The binder covered a broad, largely nonpolar surface of a LysR substrate-binding domain-containing protein from Actinomycetes. All structures were computed, and effects on binding were judged in silico rather than measured.

Target sequence: MLWLPVAEPDLTVGPTVLTGGRVLAVAADHPLAERGTASPEDLGDNHVVDFGPGVPEYWVTTMVPTRTPLGRRIPRGPAARTFHEILSLVASGQCVHPLGEIAARYNSPPGIVFLPVRDAPTIHYALTWRSTADGPTLRALAQTAADLGAISL

Starting minibinder, 68 residues: MSESKRKALRILRDILKEIGSSEDDLLEFLRRNTGLPGYYAYDRIESEAAFRAFIRALRREIEEADSE

The predicted pose of the binder on its target:
């Protein structure tokens, strides 16, 4: 199940089954933590982690726009290649990290707080599968999920 | 509950029996069928969290239907 858009040539994209909000991971002592919330414009004042090579560009630009709503460039860096490296950089206050509210619910890293992002686009999560694994069970699951409708969390 | 939703929940119950009923069985099914490379560690965390949230919401719907 992947955050839309998905443009992987070997994947079949099924229905949207969840929607959710966006959060910003910041150090627990970050000035934004006292505000209890963030906005997309706040990214212009903070470094966002640089994912480095090997992550699809279309996905990076979806997660972190290049500019704020007012047109300011969003600073990038330091680089990190793993989730643990990112958490370490965020906890030390070197960068902030955007992620899905759903992902934040299943992760409680020490020294980090998650701030809801106001006015951020809703995340749409779609069932996705490798096209070579396409079969009656996956299609039945996808059709059933479509018939139930997307769950808003 | 609508007849369409009731039908969908019956089909889902049968699918979950075929795949496996534990959260870990369903996550393993997802991993096998997506085939995402390990360097997509970001996508994996988002994907696994979203899938866990989806499965828990479906089980809640099934349990509520069974209580009626």
């Amino acid at each position: 199940m992947l955050w839309l858009p998905v443009a992987e040539p070997d994947l079949t994209v099924g229905p949207t089954v969840l929607t959710g909000g966006r959060v910003l991971a910041v150090a627990a002592d970050h000035p934004l933590a006292e505000r209890g919330t963030a906005s997309p414009e706040d990214l212009g004042d903070n470094h966002v982690v640089d994912f480095g090579p090997g992550v699809p560009e279309y996905w990076v630009t979806t997660m972190v726009p290049t500019r704020t709503p007012l047109g300011r460039r969003i600073p990038r860096g330091p680089a990190a290649r793993t989730f643990h490296e990112i958490l370490s950089l965020v906890a030390s206050g070197q960068c902030v990290h955007p992620l899905g509210e759903i992902a934040a619910r299943y992760n409680s890293p020490p020294g980090i707080v998650f701030l809801p992002v106001r006015d951020a686009p809703t995340i749409h999560y779609a069932l996705t599968w490798r096209s070579t694994a396409d079969g009656p069970t996956l299609r039945a699951l996808a059709q059933t999920a479509a018939d139930l409708g997307a769950i808003s969390l | 509950m609508s007849e369409s939703k009731r039908k969908a929940l019956r089909i889902l119950r049968d699918i979950l029996k075929e795949i496996g009923s534990s959260e870990d069985d369903l996550l393993e099914f997802l991993r096998r069928n997506t085939g995402l490379p390990g360097y997509y560690a970001y996508d994996r965390i988002e994907s696994e969290a979203a899938f866990r949230a989806f499965i828990r919401a479906l089980r809640r719907e099934i349990e509520e239907a069974d209580s009626e």

The binder's first two helices lay along the target helix spanning T137 to L148. A long loop reached target F51 and W59, and helix 3 rested against target M1, I102 and Y106. Each trial placed mutations in the best binder so far, called the reference.

Trial 1 compared Y42->F with the starting design: far better predicted binding. The loop tyrosine had hydrogen-bonded to target H97. Phenylalanine gave that up, kept target F51, W59 and I86, and added V55, A80, R81 and T82. Without its hydroxyl, the ring probably settled better into this mostly nonpolar pocket. The mutation was carried forward.

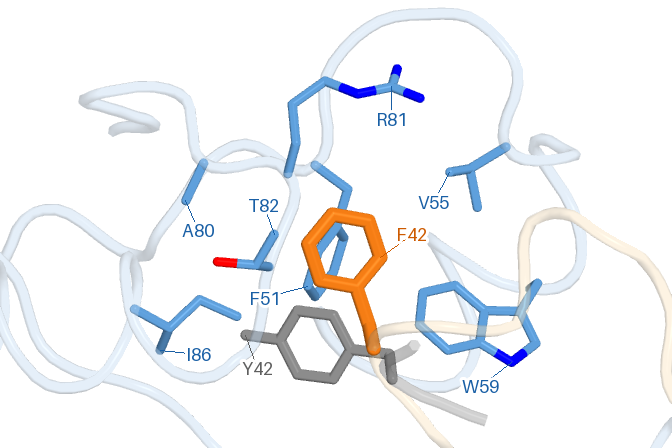
Y42->F, with the old side chain gray, the new one orange, and target residues including F51, W59 and I86 blue. Each close-up shows one of several predicted models, with close polar atoms joined by dashes; a bond that most other predictions lack is treated as absent in the text.

The bottom line on trial 2, I11->T/E46->N/S47->W, was much poorer predicted binding. In helix 3, E46 lost hydrogen bonds to target Y125 and the G100 backbone, and S47 lost its bond to the target M1 backbone. In helix 1, threonine hardly reached target T144. Any of these losses could have mattered.

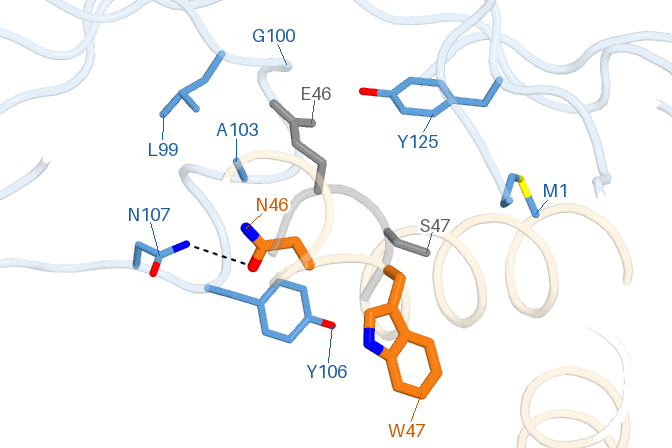
E46->N/S47->W near target M1, G100, A103 and Y125.

In trial 3, A53->E seemed highly unfavorable to modelled binding. The helix 3 alanine had rested on target Y106. Glutamate added a hydrogen bond there, a salt bridge to target R105 and contact with L18 and I102. Crowding a charge against nonpolar side chains may have cost more than those bonds repaid.

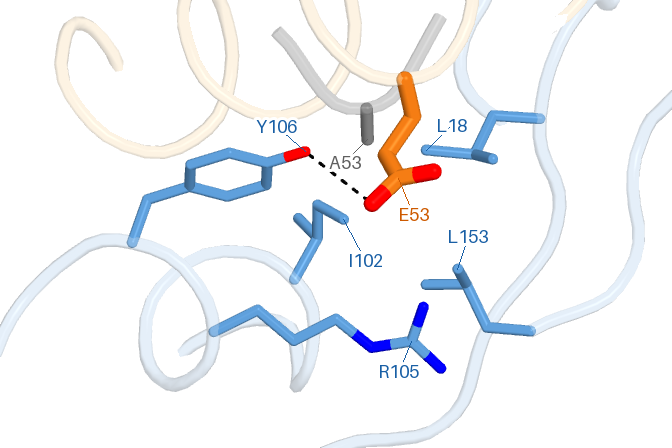
A53->E among target L18, I102, R105 and Y106.

Trial 4 set I11->Y/E46->A/A49->S against the reference: predicted to be far worse. Tyrosine gained target A140, but alanine could not make the hydrogen bonds of binder E46, and serine kept target Y106 while losing I102 and A103. A role for the glutamate was again suggested, though not isolated.

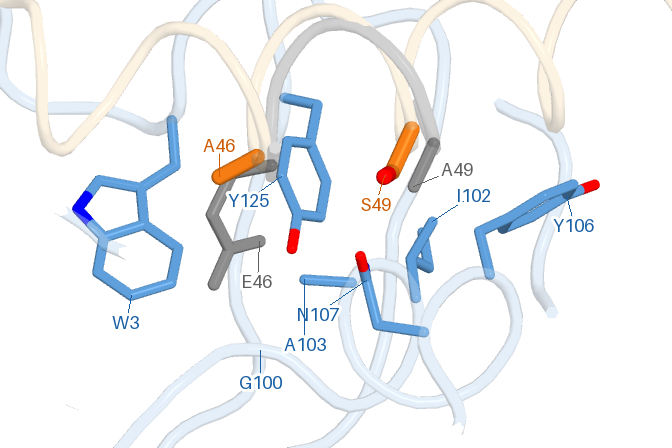
E46->A/A49->S beside target G100, I102, A103, Y106 and Y125.

For trial 5, D43->G, the verdict was much weaker computed binding. The loop aspartate had leaned on target W59 and hydrogen-bonded to it, whereas glycine only grazed it. Binder G35 also lost its bonds to target T128, so the flexible glycine may have unsettled the wider loop.

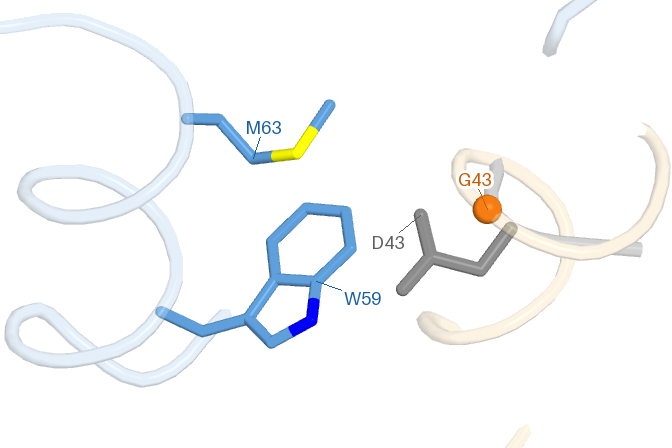
D43->G beside target W59 and M63.

In trial 6, L12->S/G35->Y/F42->S appeared very damaging to predicted binding. Binder S12 hydrogen-bonded to target T144, and Y35 met target L11, W129 and R130. Binder S42, however, traded all the ring's packing for a hydrogen-bonded contact with target H97. Emptying that pocket plausibly outweighed the gains.

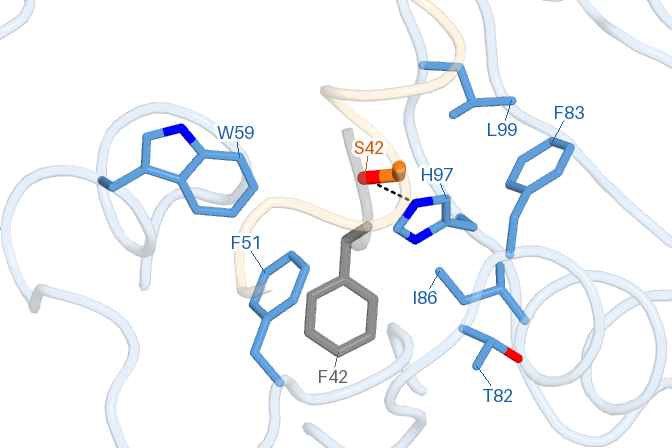
F42->S among target F51, W59, I86 and H97.

Trial 7 tested I15->Y/Y39->N/R52->M against the reference: far worse in the prediction. Loop residue Y39 had hydrogen-bonded to target E8 and Y58 and covered V55 and P56, while asparagine merely brushed target G54 and V55. Position 15 lost target A140, and position 52 stayed on target Y106. Losing the loop tyrosine was a likely contributor.

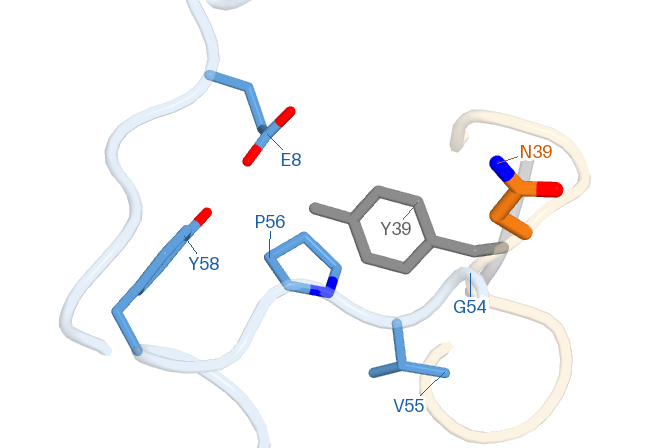
Y39->N near target E8, V55, P56 and Y58.

Trial 8, L30->Y/P37->F/F54->V, came down to much poorer expected binding. Tyrosine added a hydrogen bond to the target M1 backbone, but replacing the loop proline removed contact with target E8 and L11. In helix 3, valine gained target I151 and lost L127, L141 and A145. Both loop shape and nonpolar filling may have suffered.

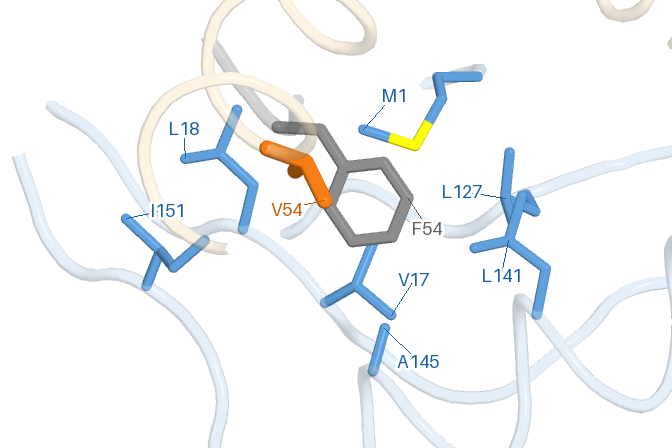
F54->V among target M1, V17, L127, A145 and I151.

In trial 9, L9->Y/F29->T/A49->F looked strongly unfavorable to computed binding. Binder L9 had touched target L148, F29 had met target T137 and L138, and A49 had sat against target I102, A103 and Y106. The mutant could not be placed reliably, leaving no new contacts to explain the result.

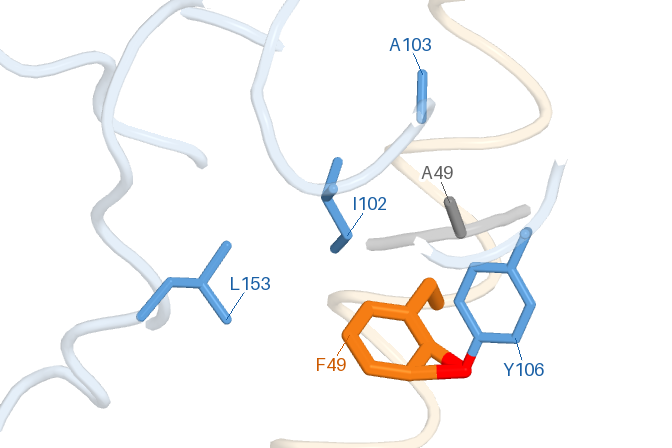
A49->F with target I102, A103 and Y106.

Trial 10 weighed S4->R/G35->A/A41->S against the reference: better predicted binding. In helix 1, arginine formed a salt bridge with target D147, where serine had lacked a stable partner. Loop residue A35 kept glycine's backbone bonds to target T128 and added packing against W129 and R130. Position 41 made no lasting contact before or after. The salt bridge and added packing could each have helped, and all three mutations were carried forward.

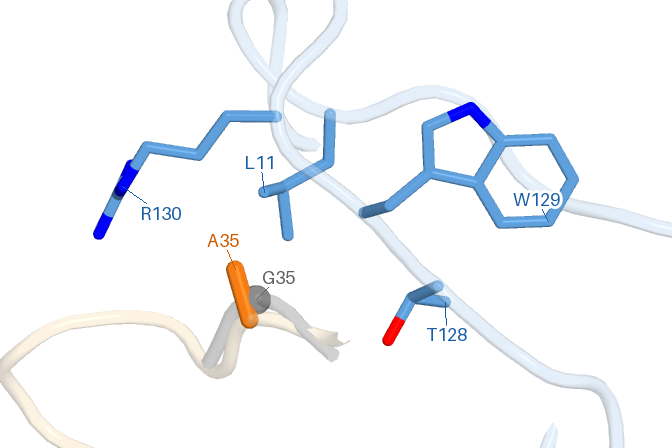
G35->A beside target T128, W129 and R130.

The upshot of trial 11, A8->R/S41->D/F54->Y, was poorer modelled binding than the new reference. Arginine formed a salt bridge with target D147 but left L148, and aspartate hydrogen-bonded to the target F83 backbone. Tyrosine exchanged target L127 and A145 for L18 and I151, perhaps because its hydroxyl suited that nonpolar site poorly.

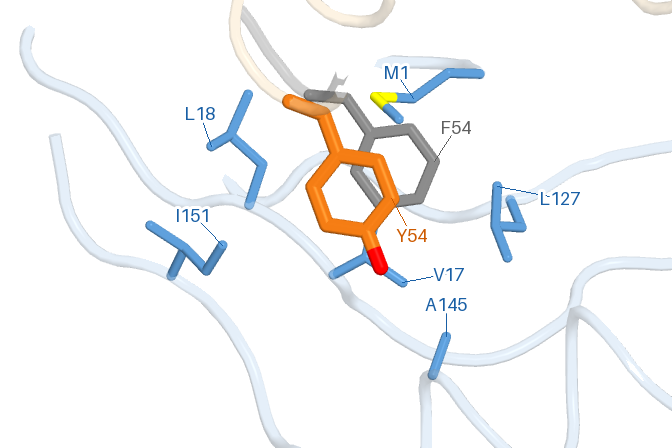
F54->Y among target V17, L18, L127, A145 and I151.

In trial 12, I45->Y seemed unfavorable to predicted binding. The helix 3 isoleucine had touched target F83. Tyrosine kept that contact, reached target A103 and hydrogen-bonded to N107. These added contacts did not explain the decline.

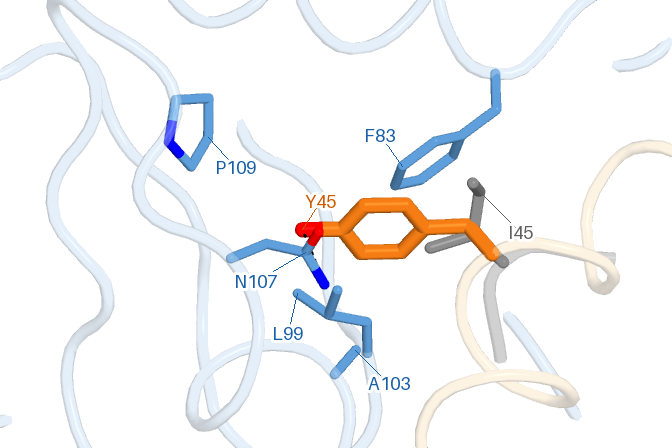
I45->Y near target F83, A103 and N107.

Trial 13 repeated A53->E against the updated reference: predicted to be far worse. Where alanine had simply touched target Y106, glutamate hydrogen-bonded to it and pressed against target L18, I102 and L153, this time without a salt bridge. The same result in two backgrounds suggested that a long, charged side chain fitted badly here.

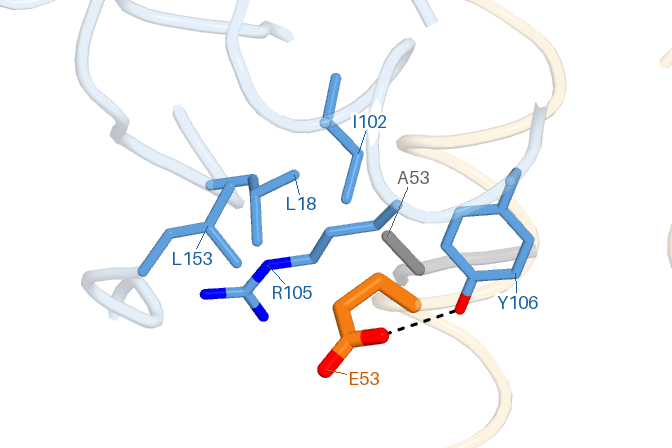
A53->E with target L18, I102, Y106 and L153.

The bottom line on trial 14, A49->I/A53->Y/F54->A, was much weaker computed binding. Isoleucine lost target A103, while tyrosine spread onto target L18, I102 and L153. Alanine surrendered nearly all of the F54 ring's contact with target M1, V17, L127 and A145. Bulk elsewhere on helix 3 apparently could not replace that ring, and may itself have crowded the interface.

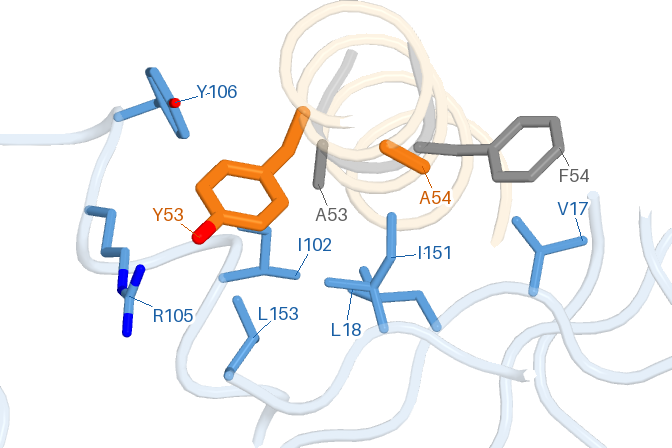
A53->Y/F54->A near target V17, L18, I102 and Y106.

In trial 15, S47->D/A49->L/R56->Q appeared highly unfavorable to expected binding. Aspartate lost serine's hydrogen bond to the target M1 backbone, leucine lost target A103, and glutamine replaced packing against target Y106 with a hydrogen bond. Helix 3 may have been less well seated, though no single mutation could be blamed.

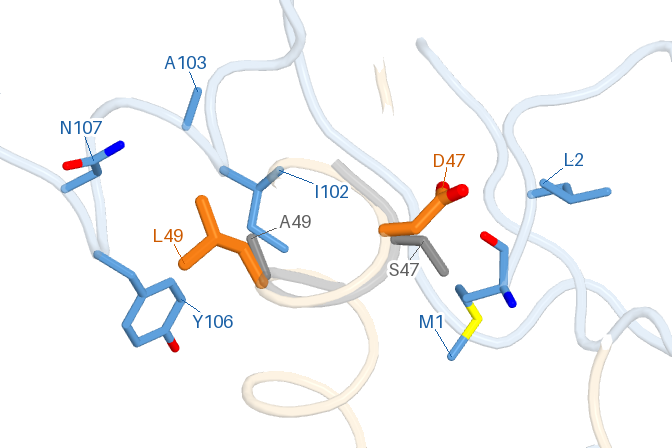
S47->D/A49->L beside target M1, I102, A103 and Y106.

Trial 16 compared I11->R with the reference: about equivalent in predicted binding. Isoleucine had rested against target T144, whereas arginine hydrogen-bonded to it and formed a salt bridge with target D147. The polar gains seemingly just balanced the lost packing, and the reference was retained.

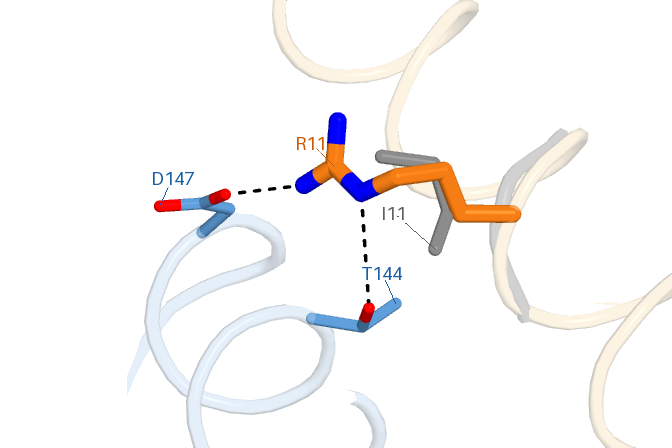
I11->R beside target T144 and D147.

The best design overall came from trial 10 and carried S4->R/G35->A/A41->S/Y42->F. It was predicted to bind far better than the start, with a confidently modelled interface.

Final sequence: MSERKRKALRILRDILKEIGSSEDDLLEFLRRNTALPGYYSFDRIESEAAFRAFIRALRREIEEADSE

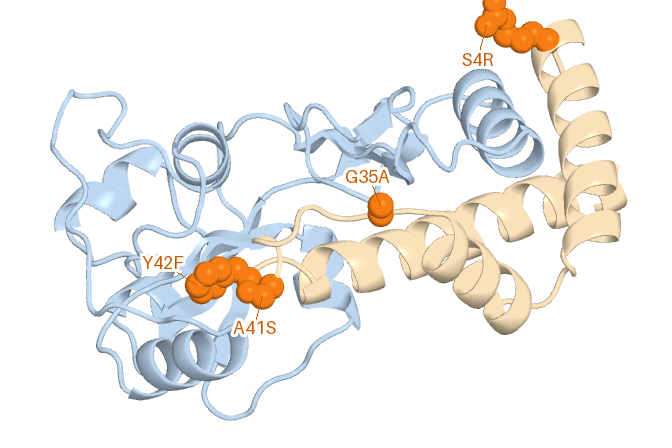
The final complex, with the target pale blue, the binder pale orange and the side chains of S4->R/G35->A/A41->S/Y42->F as orange spheres.

The predictions most clearly favored phenylalanine at binder position 42, in the pocket around target F51, V55 and I86. Single mutations also supported aspartate over glycine at 43, isoleucine over tyrosine at 45, and alanine over glutamate at 53. Position 11 accepted either isoleucine or arginine.

Less certainly, grouped mutations favored arginine at binder position 4 facing target D147, alanine at 35 along the target T128 strand, and proline and tyrosine at loop positions 37 and 39. On helix 3 they favored hydrogen-bonding E46 and S47, a small A49 and a nonpolar ring at 54. The predictions argued against shrinking the aromatic anchors, removing the hydrogen bonds of E46 and S47, or enlarging the alanines facing target Y106, even when the replacement made more contacts.